Q: Which surface of bacterial acylphosphatase does this nanobody cover?

The target sequence is: MVMALRTVYLLVTGKVQGVFFRQSTRRTAQALGLCGYVRNLASGQVEALVQGESSAVQVLITYCSTGPERARVDRLDQEELSSENLHQFLTLMGVDSIGEGFSLLPDR

The starting nanobody is: EVQLVESGGGLVQAGGSLRLSCAASGSNVSRSFVGWYRQAPGKQRVVVASINYNDITNYSNSVKGRFTISRDNAKNTVYLQMNSLKPEDTAVYYCWLITRDGEDYWGQGTQVTVSS

Here is the predicted structure of the unmutated complex.
């Protein structure tokens, strides 16, 4: 049996900073057994990289499309990442690696 | 305190149907992201279906078209209608609830066994 490991980059636009979005995303990702990170961007957006079992990744994507109660998500952009491109992508994002958990990273 | 109580599991022949229920207390299913995962012996748990507070649903590919998640907000209950059951669907099914702030709660599980 082959287990599908899915990696998705998410970019969230709207009223998404200062509304508990990052913390709620991390809690949800941990509950779903997902690895990756979430952080604020200087643009006002929130970004996340999410890795794990495909159905669980999809639940987190759906969660991020709405977010916590005080958030307003105007747009959710998604990009699937192959295992071949992941390391190069993380380097461009200034991230050394994905650990076994889901992290809050400093703002960029 | 949030509690989730599953019911509706059992033994069924292939091709049959079952409806699982998950009664919640201490949190509103209408304001939560709720769903089901299953775990067969020796296997990792797999998310089967979910529904958020805006009624956006997700299904694993293995159950699309056969299973339907729904909720009854007045009864604070989540359902999983399972049709066209296959032996591969044999597992313990767990209800879960994730609040908008990301707090998670899990039920005790209900066994579903599908015989050929």

A: It covers a largely helical face, spanning target Ser24 to Leu32 and Ser55 to Thr66, along with loop residues including Phe20 and Gly67 to Glu69. All three of the nanobody's CDR loops take part, as does some framework. Numbering is sequential along each chain and follows no antibody scheme. Every structure and outcome here is computed, so treat each as a plausible prediction that no measurement has confirmed.

Q: What happens with valine 29 to isoleucine and phenylalanine 33 to threonine, both in the binder's CDR1?

A: The pair is predicted to be strongly beneficial, and this mutant becomes the current lead. Position 29 makes no lasting target contact in either form. Phe33 rests against target Val59, Thr62 and Tyr63, whereas Thr33 only grazes Val59. Removing the bulky ring may let the surrounding loops settle better, but neither replacement can be credited alone.

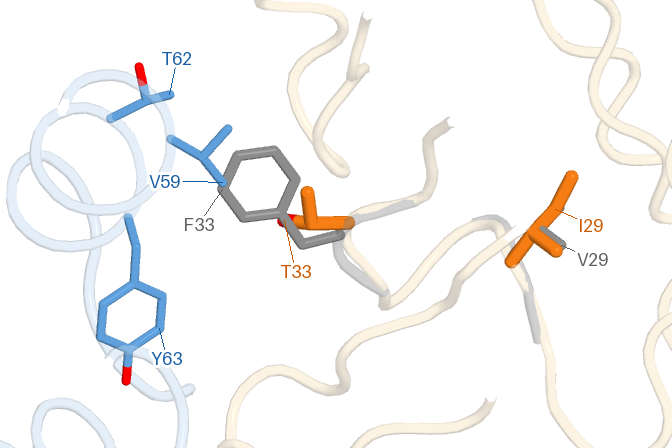
Phenylalanine 33 to threonine and valine 29 to isoleucine, with old side chains gray, new ones orange, and target Val59, Thr62 and Tyr63 blue. In every panel, a dashed line is a polar contact in that particular model; only those that persist from model to model count as bonds in the text.

Q: How about asparagine 52 to isoleucine in CDR2, with arginine 100 to lysine in CDR3?

A: This is predicted to be strongly deleterious. In the current lead, Asn52 brushes target Thr62. Arg100 hydrogen bonds through its backbone to target Tyr63, bonds to the backbone of Gly67 and Pro68, and lies against Pro68 and Glu69. The mutant cannot be placed reliably on the target, so its contacts are unknown.

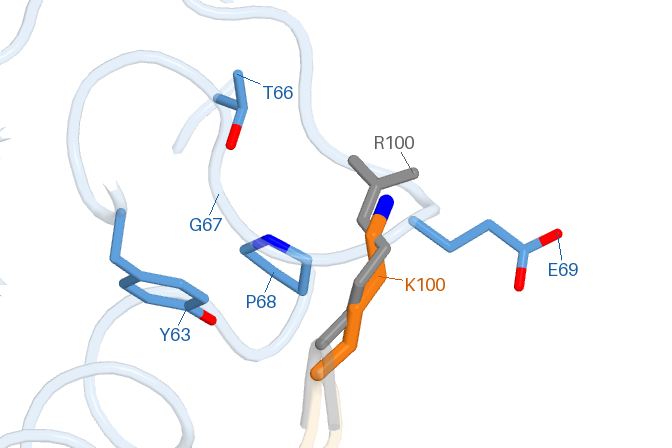
Arginine 100 to lysine, with target Tyr63 and Thr66 to Glu69.

Q: And aspartate 101 to threonine, in CDR3?

A: The prediction is deleterious. Both residues lean on target Phe20 and hydrogen bond through their backbone to target Arg27, and binder Glu103 gains a salt bridge to that arginine. The contacts don't explain the decline, though a negative charge at 101 may suit the neighborhood of Arg27.

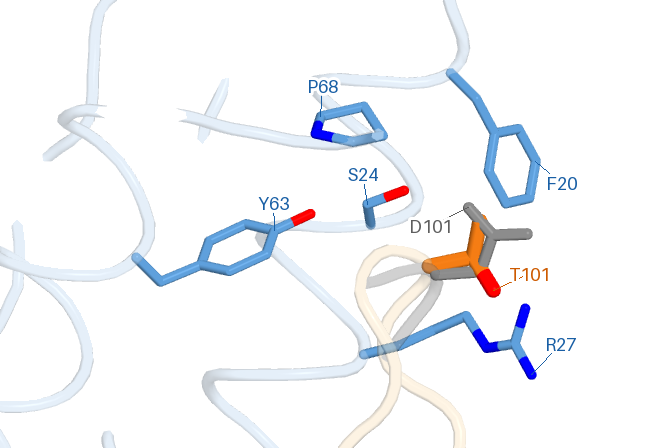
Aspartate 101 to threonine, with target Phe20, Ser24 and Arg27.

Q: What about arginine 31 to asparagine in CDR1, plus arginine 100 to phenylalanine?

A: Together they are predicted to be severely deleterious. In the current lead, binder Arg31 forms a salt bridge with target Glu69, while Arg100 holds the same loop. No dependable arrangement emerges for the mutant, plausibly because two positive, hydrogen-bonding side chains vanish from beside an acidic residue.

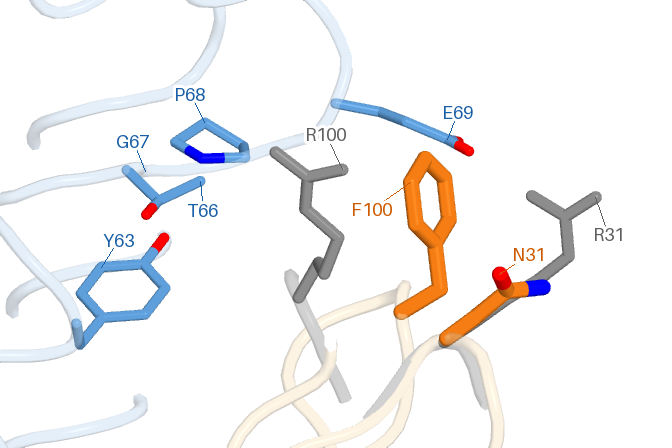
Arginine 100 to phenylalanine and arginine 31 to asparagine, laid onto the earlier design's pose, with target Tyr63 and Thr66 to Glu69.

Q: How do serine 50 to asparagine and isoleucine 56 to proline fare in CDR2?

A: They are predicted to be strongly deleterious. Ser50 lightly meets target Val59 and Ile56 sits against target Thr62, but the mutant's position on the target is uncertain. Proline could distort the backbone, or asparagine could crowd a tight spot.

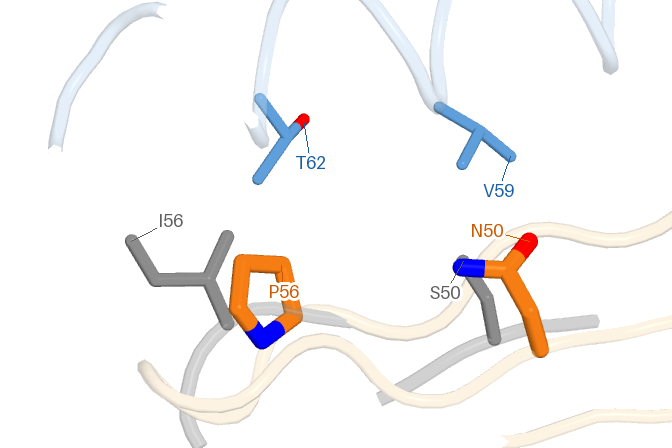
Serine 50 to asparagine and isoleucine 56 to proline, with target Val59 and Thr62.

Q: What of tyrosine 53 to phenylalanine in CDR2, with glycine 102 to alanine in CDR3?

A: That mutant is predicted to be deleterious. Either ring at 53 contacts target Thr66. Gly102 skims target Ser24, Arg27 and Thr28, while alanine presses on Ser24 and Arg27. Meanwhile binder Asp101 loses target Phe20 and its backbone bond to Arg27, and binder Ile98 loses target Ala31. The added methyl may be nudging CDR3 out of place.

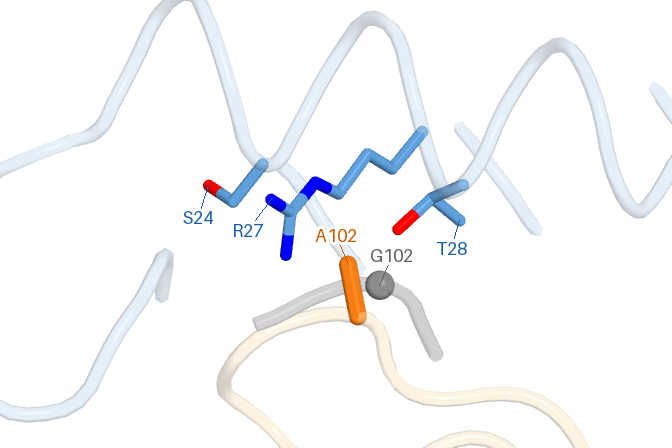
Glycine 102 to alanine, with target Ser24, Arg27 and Thr28.

Q: And asparagine 52 to valine alone?

A: A strongly deleterious effect is predicted. Valine meets target Thr62 more fully than asparagine does, binder Val46 reaches target Glu53, and binder Glu103 pairs with target Arg27. However, the salt bridge from binder Arg31 to target Glu69 disappears. A side chain that branches close to the backbone may shift the neighboring loops, at a cost the added contacts do not repay.

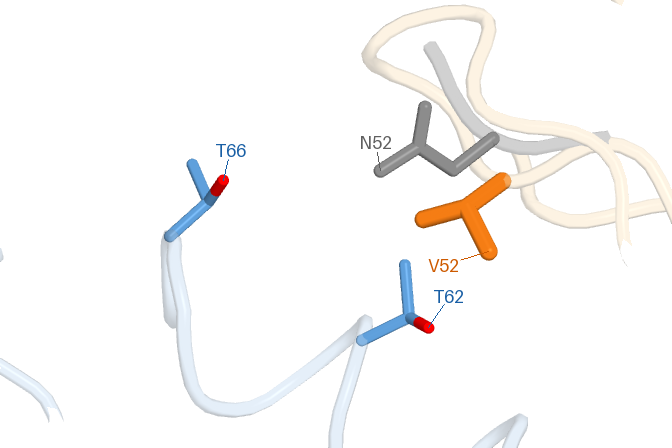
Asparagine 52 to valine, with target Thr62 and Thr66.

Q: What follows from serine 50 to valine, with tryptophan 96 to isoleucine in CDR3?

A: The combination is predicted to be deleterious. Val50 sits more snugly against target Val59, but Ile96 gives up tryptophan's light contact with target Leu32 and Val59. Binder Tyr37 and Asn58 pick up those two residues, respectively, and binder Glu103 bridges to target Arg27. This rearrangement may not make up for the missing ring, although either replacement could be responsible.

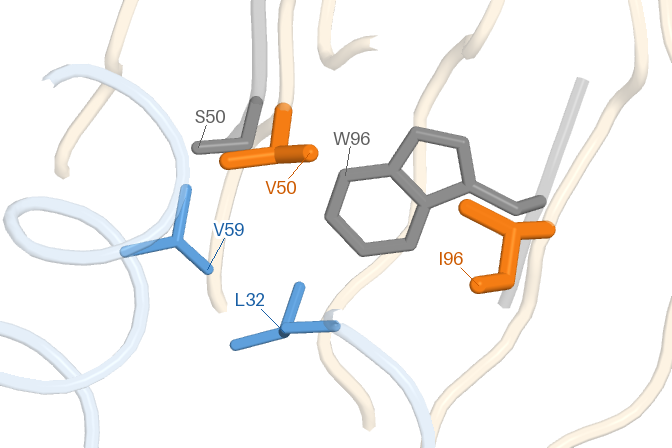
Serine 50 to valine and tryptophan 96 to isoleucine, with target Leu32 and Val59.

Q: How does tyrosine 53 to serine compare?

A: It is predicted to be deleterious. The tyrosine lies against target Thr66, whereas serine has no persistent target contact. Binder Asn54 gains a hydrogen bond to Thr66, which seems an inadequate substitute for the ring's broad surface.

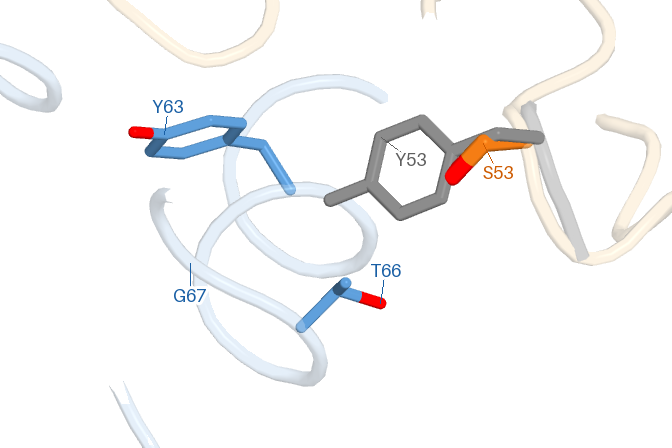
Tyrosine 53 to serine, with target Tyr63, Thr66 and Gly67.

Q: What does arginine 100 to lysine do by itself?

A: Alone, it is predicted to be deleterious. Lysine keeps the backbone bond to target Tyr63 and forms a salt bridge with Glu69, while binder Glu103 pairs with target Arg27. Gone are the hydrogen bonds to the target backbone at Gly67 and Pro68, and the close fit against Pro68. Charge appears insufficient here: arginine's flat guanidinium group can donate hydrogen bonds across a wider span than lysine's amine.

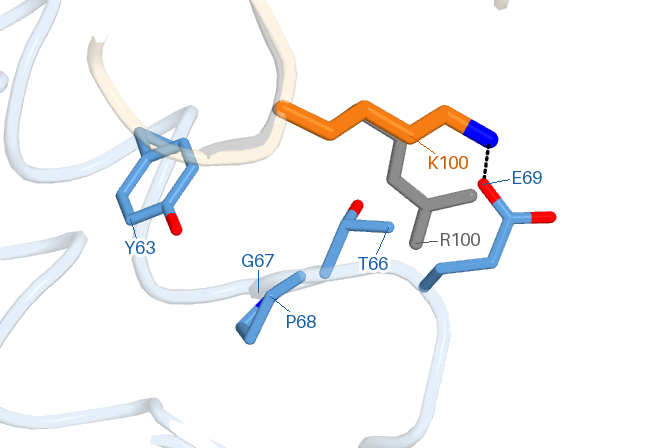
Arginine 100 to lysine, with target Tyr63, Gly67, Pro68 and Glu69.

Q: And glycine 102 to phenylalanine?

A: This replacement is predicted to be severely deleterious. Glycine lies just within reach of target Ser24, Arg27 and Thr28, and with phenylalanine the model finds no convincing placement for the binder. CDR3 probably passes too close to this helix to accommodate a ring.

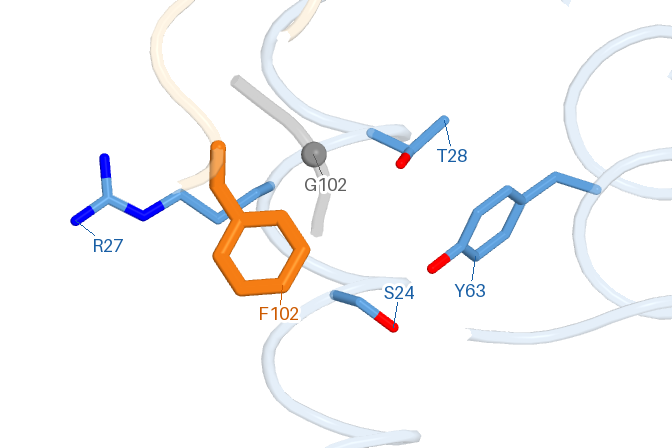
Glycine 102 to phenylalanine, with target Ser24, Arg27, Thr28 and Tyr63.

Q: What about asparagine 52 to histidine together with glycine 102 to alanine?

A: The pair is predicted to be about neutral, so the current lead stays. His52 contacts target Thr62 and Thr66 and hydrogen bonds to the latter. Ala102 again presses on target Ser24 and Arg27, with the same losses at binder Ile98 and Asp101, though Asp101 now bonds to the backbone of target Glu69. Histidine may offset a cost of alanine, but neither is seen in isolation.

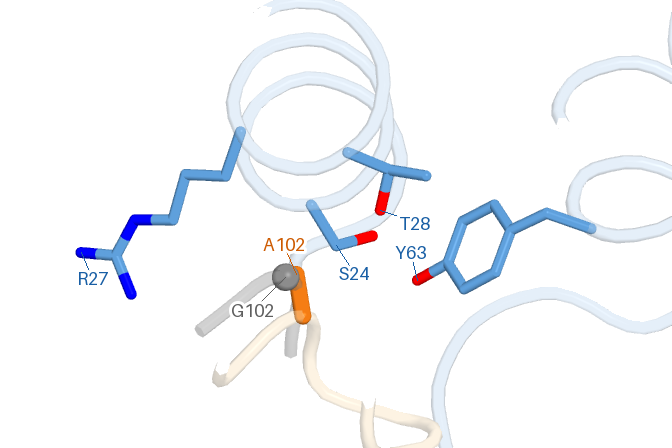
Glycine 102 to alanine, with target Ser24, Arg27, Thr28 and Tyr63.

Q: How do arginine 31 to isoleucine and tyrosine 53 to phenylalanine turn out?

A: They are predicted to be strongly deleterious. Phe53 preserves the contact with target Thr66, but Ile31 loses the salt bridge to target Glu69 and finds no other stable partner. The missing charge pair is the likelier cause, although the tyrosine hydroxyl may matter too.

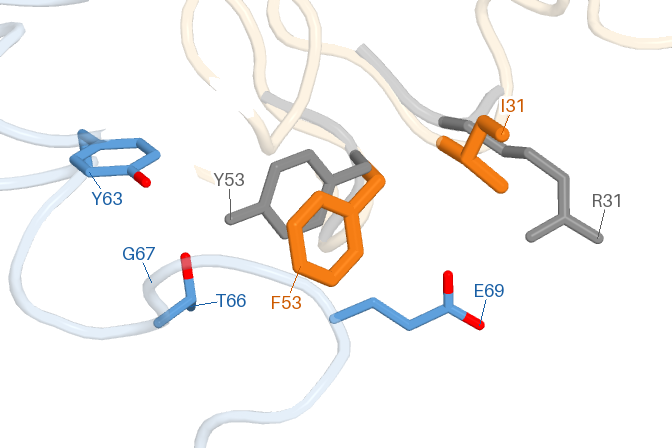
Tyrosine 53 to phenylalanine and arginine 31 to isoleucine, with target Tyr63, Thr66, Gly67 and Glu69.

Q: What is the effect of aspartate 101 to lysine?

A: The charge reversal is predicted to be deleterious. Lysine still rests on target Phe20, but the backbone hydrogen bond to target Arg27 is lost. Taken with the threonine mutant, this suggests that an acidic residue is preferred near that arginine.

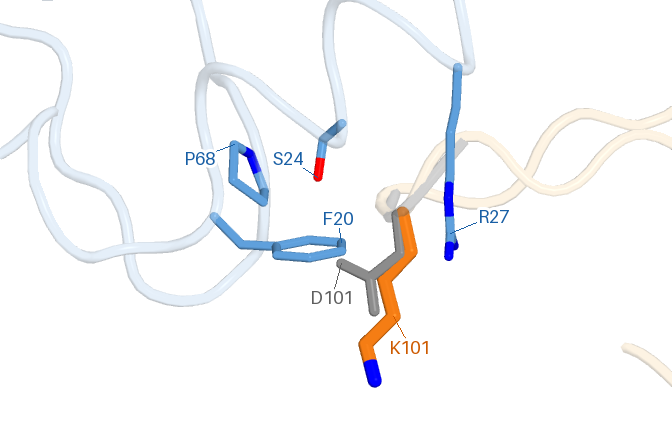
Aspartate 101 to lysine, with target Phe20, Ser24, Arg27 and Pro68.

Q: And aspartate 104 to alanine, in CDR3?

A: It is predicted to be strongly beneficial, and joins Ile29 and Thr33 in the current lead. Aspartate lies against target Ala31, which alanine only brushes, and binder Glu103 gains the salt bridge to target Arg27. That bridge also appears in several deleterious mutants, so it is unlikely to be the whole explanation. Removing a carboxylate from beside a nonpolar surface may spare the cost of stripping away its water.

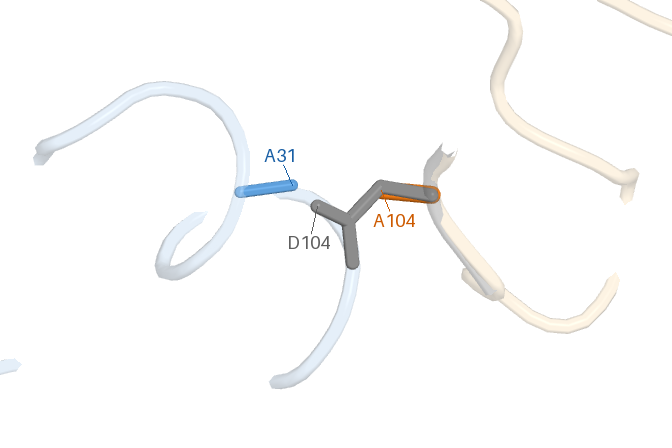
Aspartate 104 to alanine, with target Ala31.

Q: On that background, what does arginine 100 to phenylalanine do?

A: The prediction is strongly deleterious. The ring retains contact with target Pro68 and Glu69, and the backbone bond to Tyr63 survives. Phenylalanine cannot supply arginine's hydrogen bonds to the target backbone at Gly67 and Pro68, and it lacks the positive charge, so filling the space appears not to be enough.

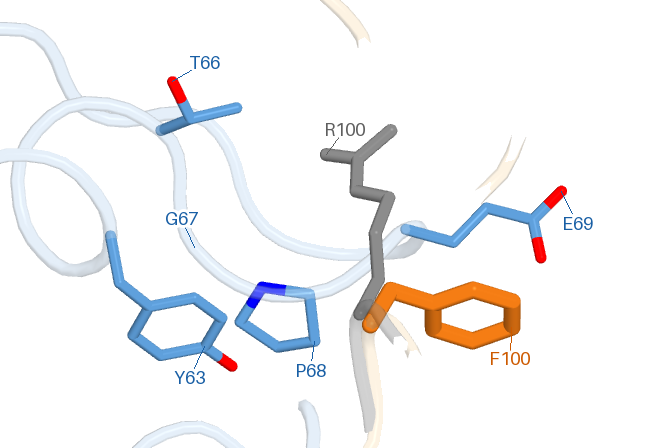
Arginine 100 to phenylalanine, with target Tyr63, Gly67, Pro68 and Glu69.

Q: What about arginine 31 to tyrosine with serine 50 to asparagine?

A: This mutant is predicted to be strongly deleterious. Tyr31 makes no lasting contact in place of the salt bridge to target Glu69, and Asn50, like serine, only grazes target Val59. Binder Val47, in the framework, also loses its backbone hydrogen bond to target Ser55. Both losses may count, and the two replacements cannot be separated.

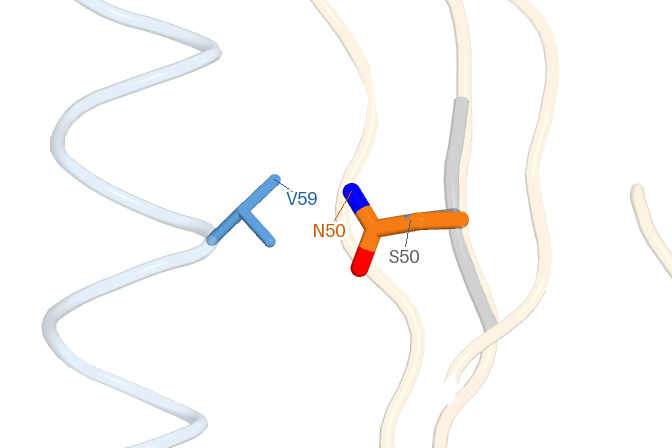
Serine 50 to asparagine, with target Val59.

Q: Which design comes out best overall?

A: It is the one carrying valine 29 to isoleucine, phenylalanine 33 to threonine and aspartate 104 to alanine. Together these are predicted to be strongly beneficial relative to the start, and the interface is modelled with confidence.

Its sequence is: EVQLVESGGGLVQAGGSLRLSCAASGSNISRSTVGWYRQAPGKQRVVVASINYNDITNYSNSVKGRFTISRDNAKNTVYLQMNSLKPEDTAVYYCWLITRDGEAYWGQGTQVTVSS

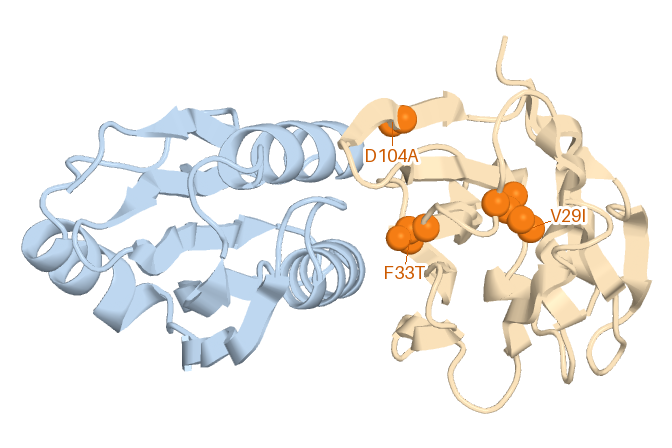
The whole final complex, with the target pale blue, the binder pale orange, and side chains that differ from the start as orange spheres.

Q: What does this target want from a binder?

A: At the target's Gly67 to Glu69 loop, the predictions favor binder Arg100 for hydrogen bonds to the backbone and Arg31 for a salt bridge. Near target Arg27 they favor acidic residues, with binder Asp101 also resting on target Phe20 and Glu103 supplying the charge pair. Around target Thr28, Ala31 and Leu32 they favor a nonpolar surface, provided by binder Ile98, Trp106 and a small, uncharged Ala104.

Along the other helix, binder Tyr53 lays its ring on target Thr66, binder Ile56 and Asn58 meet target Thr62, and the backbone of binder Val47 bonds to target Ser55. Threonine is preferred to phenylalanine at binder position 33, at least alongside Ile29.

In the binder, the predictions argue against replacing either of those arginines, removing the acid at 101 or the ring at 53, and putting bulk at 102 or valine at 52. Replacements at 50, 56 and 96 also fare poorly, though they are seen only in pairs. Overall, the predictions favor preserving the polar contacts and trimming selected side chains over simply adding contact.